Fitting a nanobody to the loops and strands of a cupin

How does a binder grip a surface that offers few large side chains at its center? This site, on a cupin type-2 domain-containing protein from Streptomycetaceae, presents loops rich in proline, glycine and alanine, beside strands bearing threonine, arginine and histidine. A binder has to cover small nonpolar patches while finding partners for the polar groups it takes away from water. Every structure and binding effect described here is computed rather than measured.

Target sequence: MKVFRLDDLEAERSANQGAYLRFLTERNMSAGLYALSPGDQDTQQPHAQDEVYLVMSGRASITVGTETTHVARGTVVYVPAGVPHRFHHITEELRVMVVFSPPEA

Starting nanobody: QVQLQESGGGLVQAGGSLRLSCAASGNIFGIIYTGWYRQAPGKEREFVAGINSGGITFYADSVKGRFTISRDNAKNTVYLQMNSLKPEDTAVYYCAVWRADPDDPDLWHGYWGQGTQVTVSS

Predicted complex (target, then binder):
Amino acid sequence: MKVFRLDDLEAERSANQGAYLRFLTERNMSAGLYALSPGDQDTQQPHAQDEVYLVMSGRASITVGTETTHVARGTVVYVPAGVPHRFHHITEELRVMVVFSPPEA
Amino acid sequence: QVQLQESGGGLVQAGGSLRLSCAASGNIFGIIYTGWYRQAPGKEREFVAGINSGGITFYADSVKGRFTISRDNAKNTVYLQMNSLKPEDTAVYYCAVWRADPDDPDLWHGYWGQGTQVTVSS
């Protein structure tokens, strides 16, 4: 059993001054915390993995393929493998938990 | 509008090779990503390989080392070289392109080909 606390993960991400902290890697999945501030550009490329986002806090829009929606705390978004996606119009600092299947390379 | 034409599918024995082509025409300015996807009967469409505007390539784990995506900008064509084919590679293969919206760089449009059948016999 592996147990994580979001407060500890956020402290680690912040101490490393990175936008992304991968905190779990297993045979069939990986997981991380992703942070974006207002004015940041989300430059991520399409991934070979399926993804699930859980918006922990903040406000923005996300575009996945040709679909756009507003996101806020509690929004869950599925992104199919190979589909372009981007957070944008970030109006409050985002913190997002992401799960990948299969694991990130 | 972008029009896509896939070609190169067919019947091949296990261990064989095929090369798929995806020729793009129409308003092809602003294409940011081209992907190959496949769908077997009774299954969901799955990602196979992709190439971005900068030439960075991406592969599903199931095809790494066997498939190679490439692009010929002069012909506006993306290729999928498929080597060491297995029966589980049997599917209809689709290409898709993603083009940036000319008025809003945070939006884009997806265009899909009609698909080409790949059948791998044992």

Numbering is sequential along each chain and follows no antibody scheme. Initially, binder Y33, Y37, F47 and W98 gather around the target loop from A81 to P84. The binder's second recognition loop, CDR2, meets target Q45, while CDR3 reaches the strands at target T63 and R86. All mutations are made in the binder, each variant building on the running best, which at first is the starting design.

W108N is predicted to destabilize the complex. This CDR3 tryptophan lies across target T63, G65, P84, H85 and R86, and with asparagine the nanobody cannot be placed reliably. A small polar amide probably makes a poor cover for the target's proline ring.

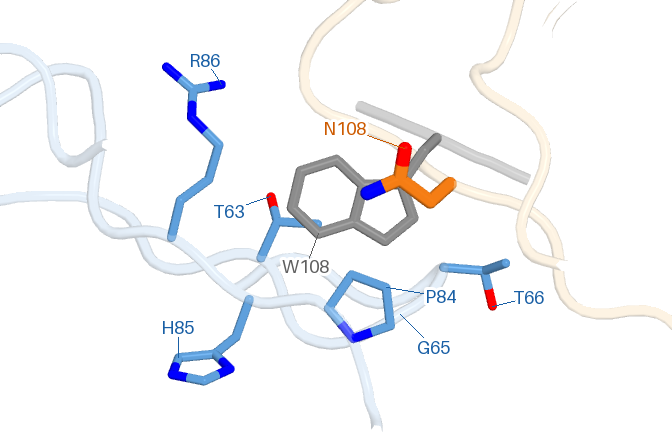
W108N beside target T63, G65, P84 and R86, with the old side chain gray, the new one orange and target residues blue. In every panel, a dashed line is a polar contact in that particular model; some don't hold up in repeat predictions, and the text doesn't count them.

D106E, also in CDR3, is predicted to destabilize the complex. The aspartate forms a salt bridge with target R86, rests against H88 and hydrogen-bonds through its backbone to T63. Glutamate keeps the charge but gives no dependable pose, suggesting that side-chain length matters.

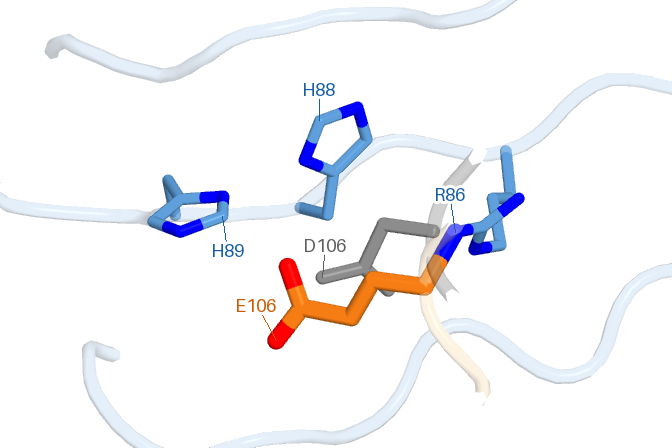
D106E with target R86, H88 and H89.

With W98V, the prediction is a less stable complex. The CDR3 tryptophan covers target G65 and P84, which valine may be too short to reach. The variant's placement is too uncertain to confirm this.

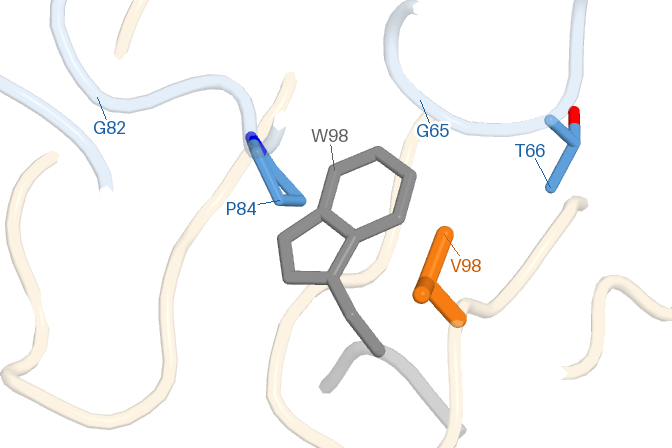
W98V near target G65, T66, G82 and P84.

The CDR2 pair N52L+F58E is predicted to destabilize the complex. Binder N52 hydrogen-bonds to target Q45, and binder F58 leans on the same glutamine. Leucine's side chain cannot make that bond and glutamate lacks the ring, but no clear pose emerges, and either mutation could be responsible.

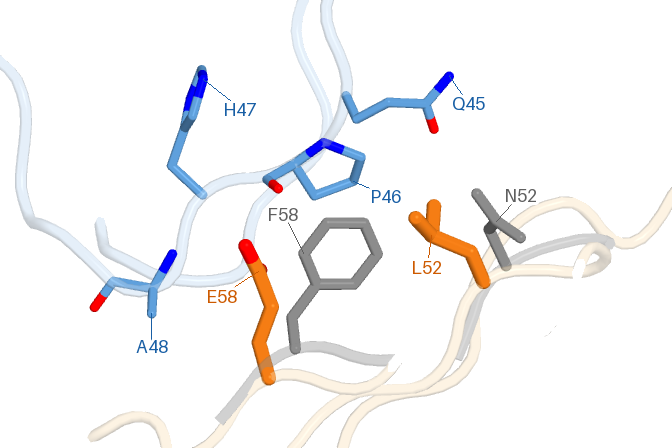
N52L+F58E along target Q45, P46, H47 and A48.

Predicted stability falls with D106S. Serine remains polar but lacks the charge that pairs aspartate with target R86, and it has less reach toward H88. Either loss might explain why the binding geometry becomes uncertain.

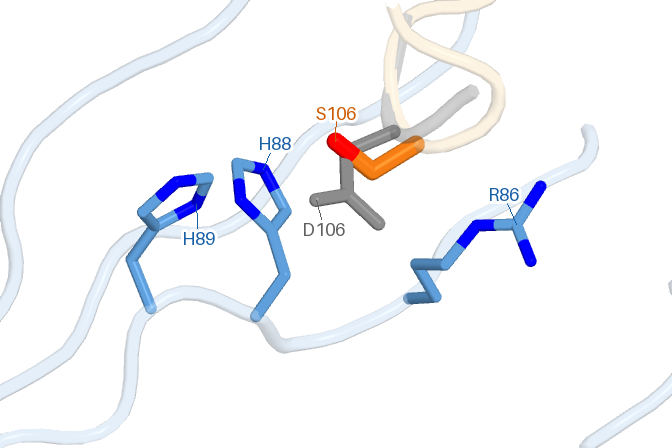
D106S facing target R86, H88 and H89.

L107W is predicted to destabilize the complex. This CDR3 leucine only brushes target T63 and T68, and tryptophan yields no trustworthy arrangement. The larger ring may crowd the loop, although such light contacts do not establish a cause.

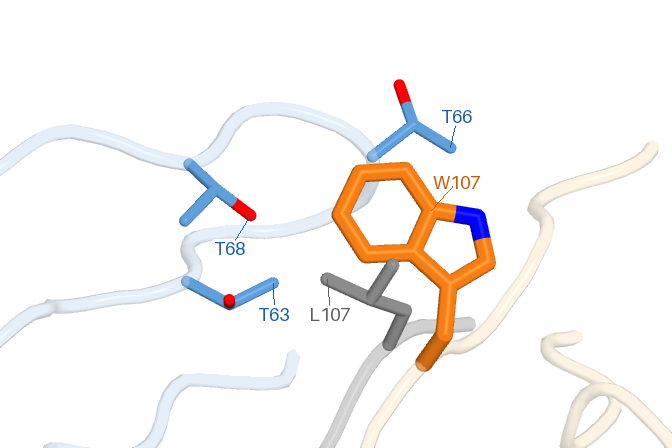
L107W laid onto the earlier design's pose, near target T63, T66 and T68.

Combining Y59F+D106S is predicted to destabilize the complex. Binder Y59, in CDR2, hardly reaches target A48, while serine again removes the salt bridge to target R86. The pose is unresolved, as with D106S alone, so little can be learned about Y59F.

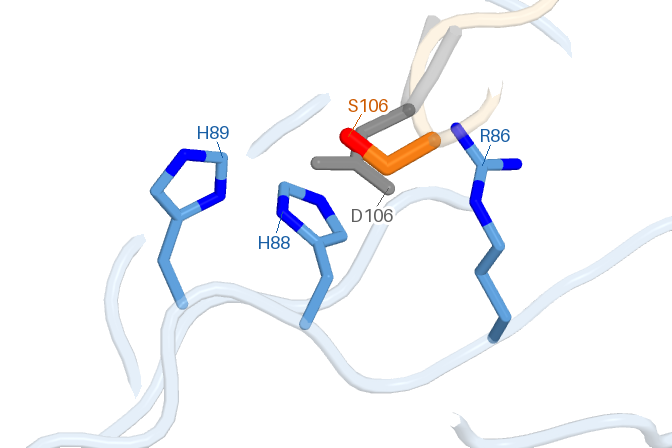
D106S from this pair, with target R86, H88 and H89.

For P105D+W108N, the complex is predicted to lose stability. The backbone of binder P105, in CDR3, hydrogen-bonds to target R86, and binder W108 covers the patch around target P84. No reliable new contacts can be assigned. W108N is already unfavorable alone, which leaves the effect of P105D open.

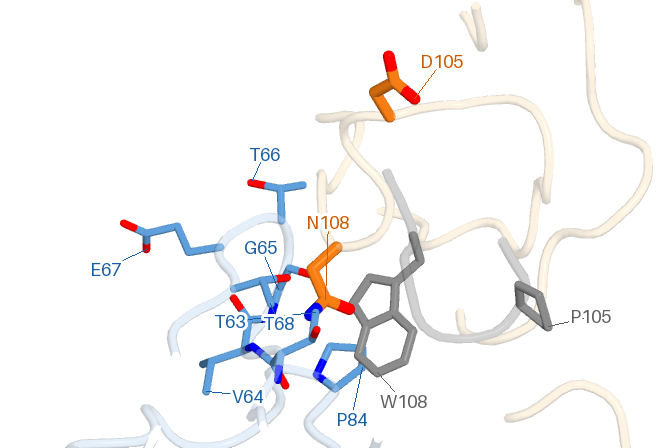
P105D+W108N laid onto the earlier pose, beside target T63 through T68 and P84.

P105F+L107A is predicted to destabilize the complex. It removes the proline ring that restrains the binder backbone near target R86 and trims the leucine beside target T63 and T68. A change in loop shape is plausible, but the model offers no firm pose, and the two effects cannot be separated.

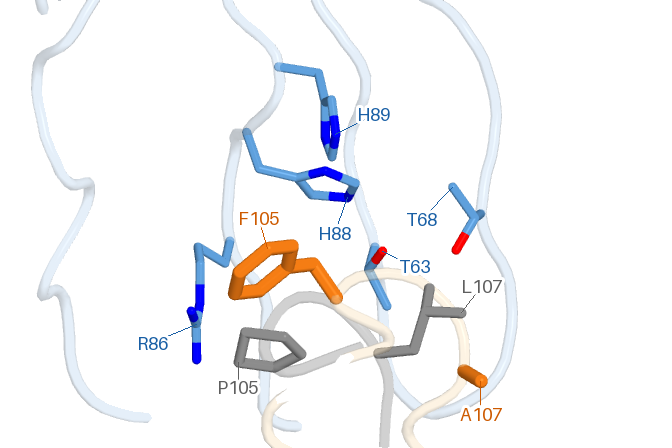
P105F+L107A superimposed on the earlier pose, with target T63, T68, R86 and H88.

Destabilization is the prediction for Y33H+L107P. Binder Y33, in CDR1, sits against target P46, G82 and P84, and aromatic faces generally pack well on proline. Histidine offers a smaller, more polar face, while proline at binder position 107 could bend CDR3 near target T63 and T68. Either might account for the poorly defined pose.

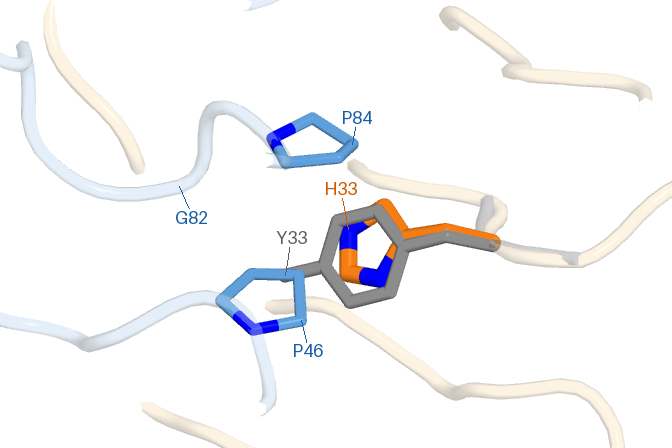
Y33H laid onto the earlier pose, among target P46, G82 and P84.

D106T is predicted to destabilize the complex. Threonine is branched and neutral, cannot form the salt bridge to target R86, and leaves the nanobody without a convincing placement. Together with glutamate and serine, it suggests that this position prefers aspartate's particular combination of size and charge.

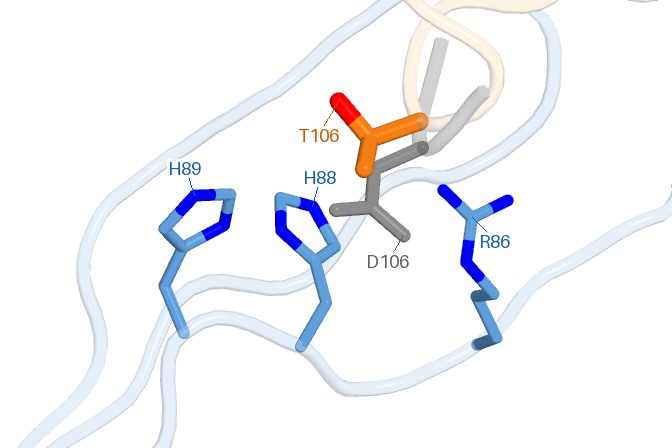
D106T next to target R86, H88 and H89.

N52D+F58Y leaves the predicted stability about unchanged. Tyrosine rests on target Q45 as phenylalanine does, while aspartate gives up the asparagine's hydrogen bond and only grazes Q45. That bond may be dispensable, or the mutations may offset each other. Neither is carried forward.

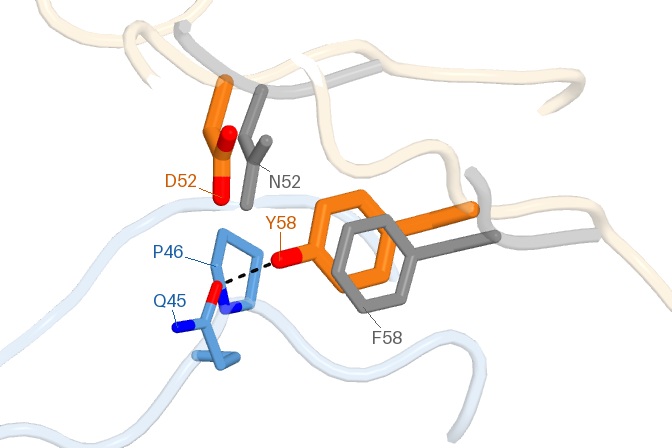
N52D+F58Y beside target Q45 and P46.

W108L+H109D is predicted to stabilize the complex and becomes the running best. Of the tryptophan's broad footprint, leucine keeps only target P84, while binder position 109 skims target T66 both before and after. The contrast with asparagine suggests that nonpolar character matters more than bulk at binder position 108. Still, the contacts do not explain the gain, and neither mutation is tested alone.

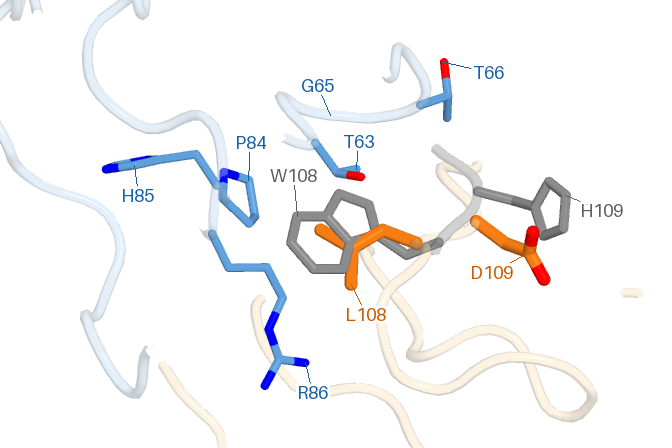
W108L+H109D with target T63, G65, T66, P84 and R86.

F58N is predicted to stabilize the complex greatly, and it joins the running best. Where phenylalanine leans on target Q45, asparagine hydrogen-bonds to the backbone of target P46 and packs against A48. Elsewhere, binder L108 gains packing on target T63, and binder Y33 regains it on target G82. Proline's backbone can only accept a hydrogen bond, so a short side chain with a well-placed donor probably suits this loop better than an aromatic ring.

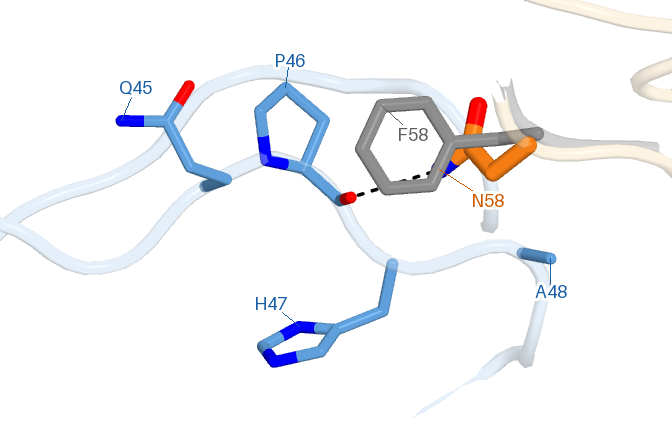
F58N against target Q45, P46, H47 and A48.

P105G is predicted to destabilize the complex severely. Glycine could in principle keep the backbone hydrogen bond to target R86, yet the variant has no credible pose. The likely cost is flexibility, since proline restricts the loop's shape and glycine allows many alternatives.

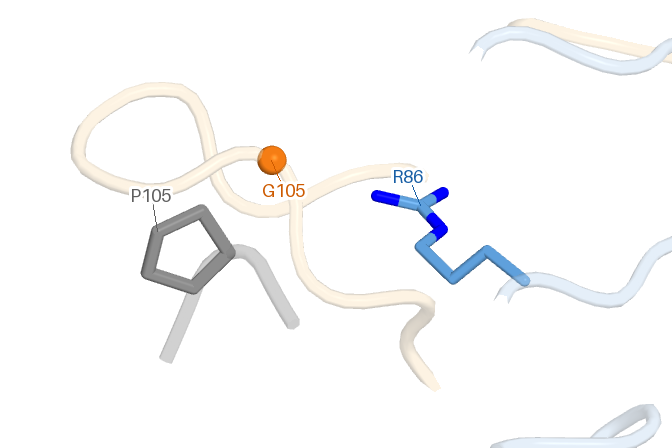
P105G laid onto the earlier pose, beside target R86.

With Y33S+P105D, predicted stability drops. Serine scarcely reaches target P46 and P84 and loses G82, whereas aspartate preserves the backbone bond to target R86. Neighbors adjust: binder I32 meets target P84, binder W98 meets target V83, and binder Y37 trades packing on target G82 for a hydrogen bond to the A81 backbone. Binder L108 also loses target T63. The missing aromatic ring is a plausible cause, though P105D may contribute.

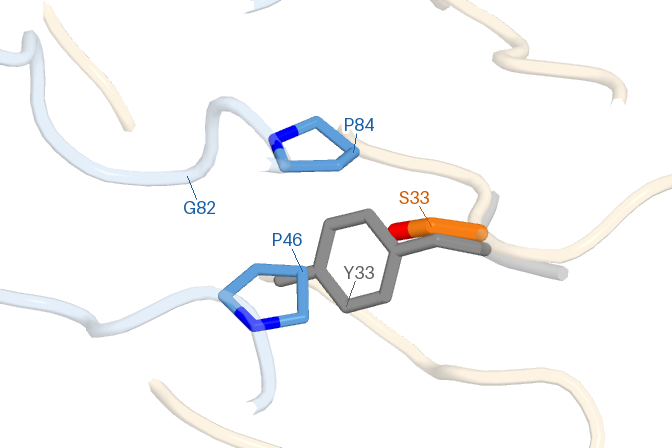
Y33S among target P46, G82 and P84.

F29S+I56G is predicted to stabilize the complex, and both mutations enter the running best. Neither position, in CDR1 and CDR2 respectively, touches the target steadily before or after, so contacts do not explain the result. Removing these hydrophobic side chains may indirectly change how the loops settle.

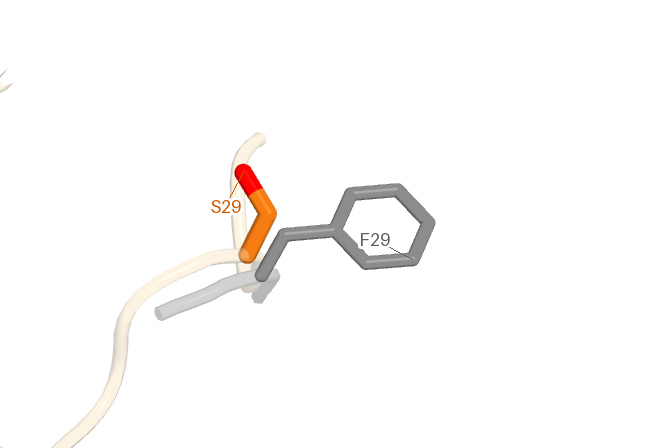
F29S, with no target residue close enough to be drawn.

A large destabilization is predicted for W98R+P105R. It replaces the aromatic cover over target G65 and P84 and the proline whose backbone bonds to target R86, leaving no well-defined pose. Lost packing, a looser loop and repulsion from target R86 are all possible causes.

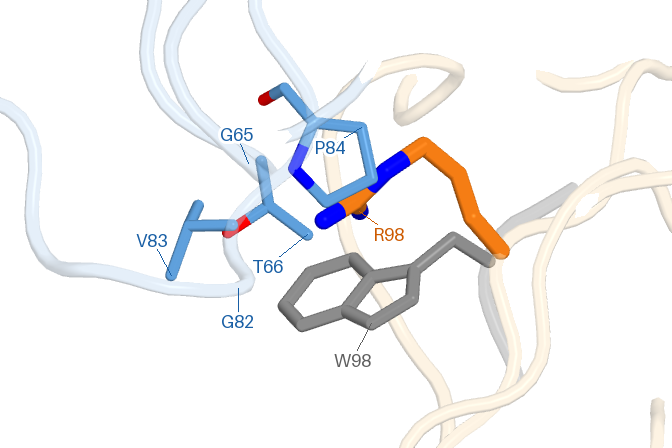
W98R laid onto the earlier pose, near target G65, G82, V83 and P84.

The best design overall carries F29S+I56G+F58N+W108L+H109D. It is predicted to form a far more stable complex than the starting nanobody, and its interface is modelled with confidence.

Final nanobody: QVQLQESGGGLVQAGGSLRLSCAASGNISGIIYTGWYRQAPGKEREFVAGINSGGGTNYADSVKGRFTISRDNAKNTVYLQMNSLKPEDTAVYYCAVWRADPDDPDLLDGYWGQGTQVTVSS

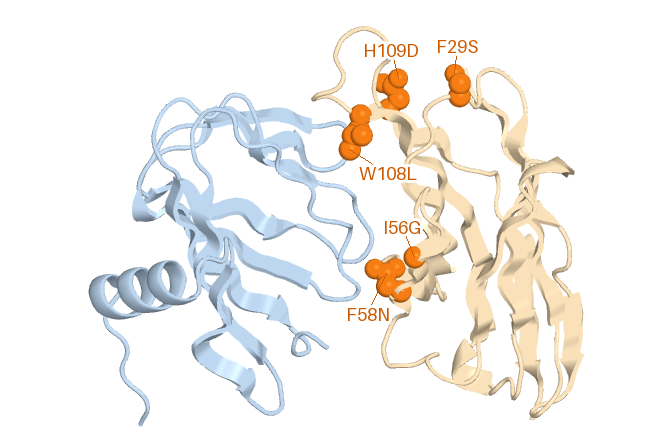
The whole final complex, with the target pale blue, the binder pale orange and side chains that differ from the start as orange spheres.

The predictions favor a binder that surrounds target P84 and its neighbors with nonpolar surface. Aromatic Y33 and W98 supply much of it, and leucine suffices at binder position 108, at least alongside D109. The binder's framework residues Y37 and F47 also meet target G82, though neither is varied. At binder position 58, the predictions strongly favor asparagine, which bonds to the target P46 backbone while binder N52 holds target Q45. Away from the interface, small residues at binder positions 29 and 56 are favored as a pair.

Along the strands, the predictions favor keeping binder P105 and D106, whose backbones bond to target R86 and T63 respectively. In the final model, binder L107 rests on target T68, and D106 packs against target H88 and H89 and hydrogen-bonds to H89, so its value may extend beyond the initial salt bridge. The changes to avoid in the binder are glycine at 105, glutamate, serine or threonine at 106, tryptophan at 107, asparagine at 108, and a small replacement for the aromatic ring at 98 or, less certainly, at 33.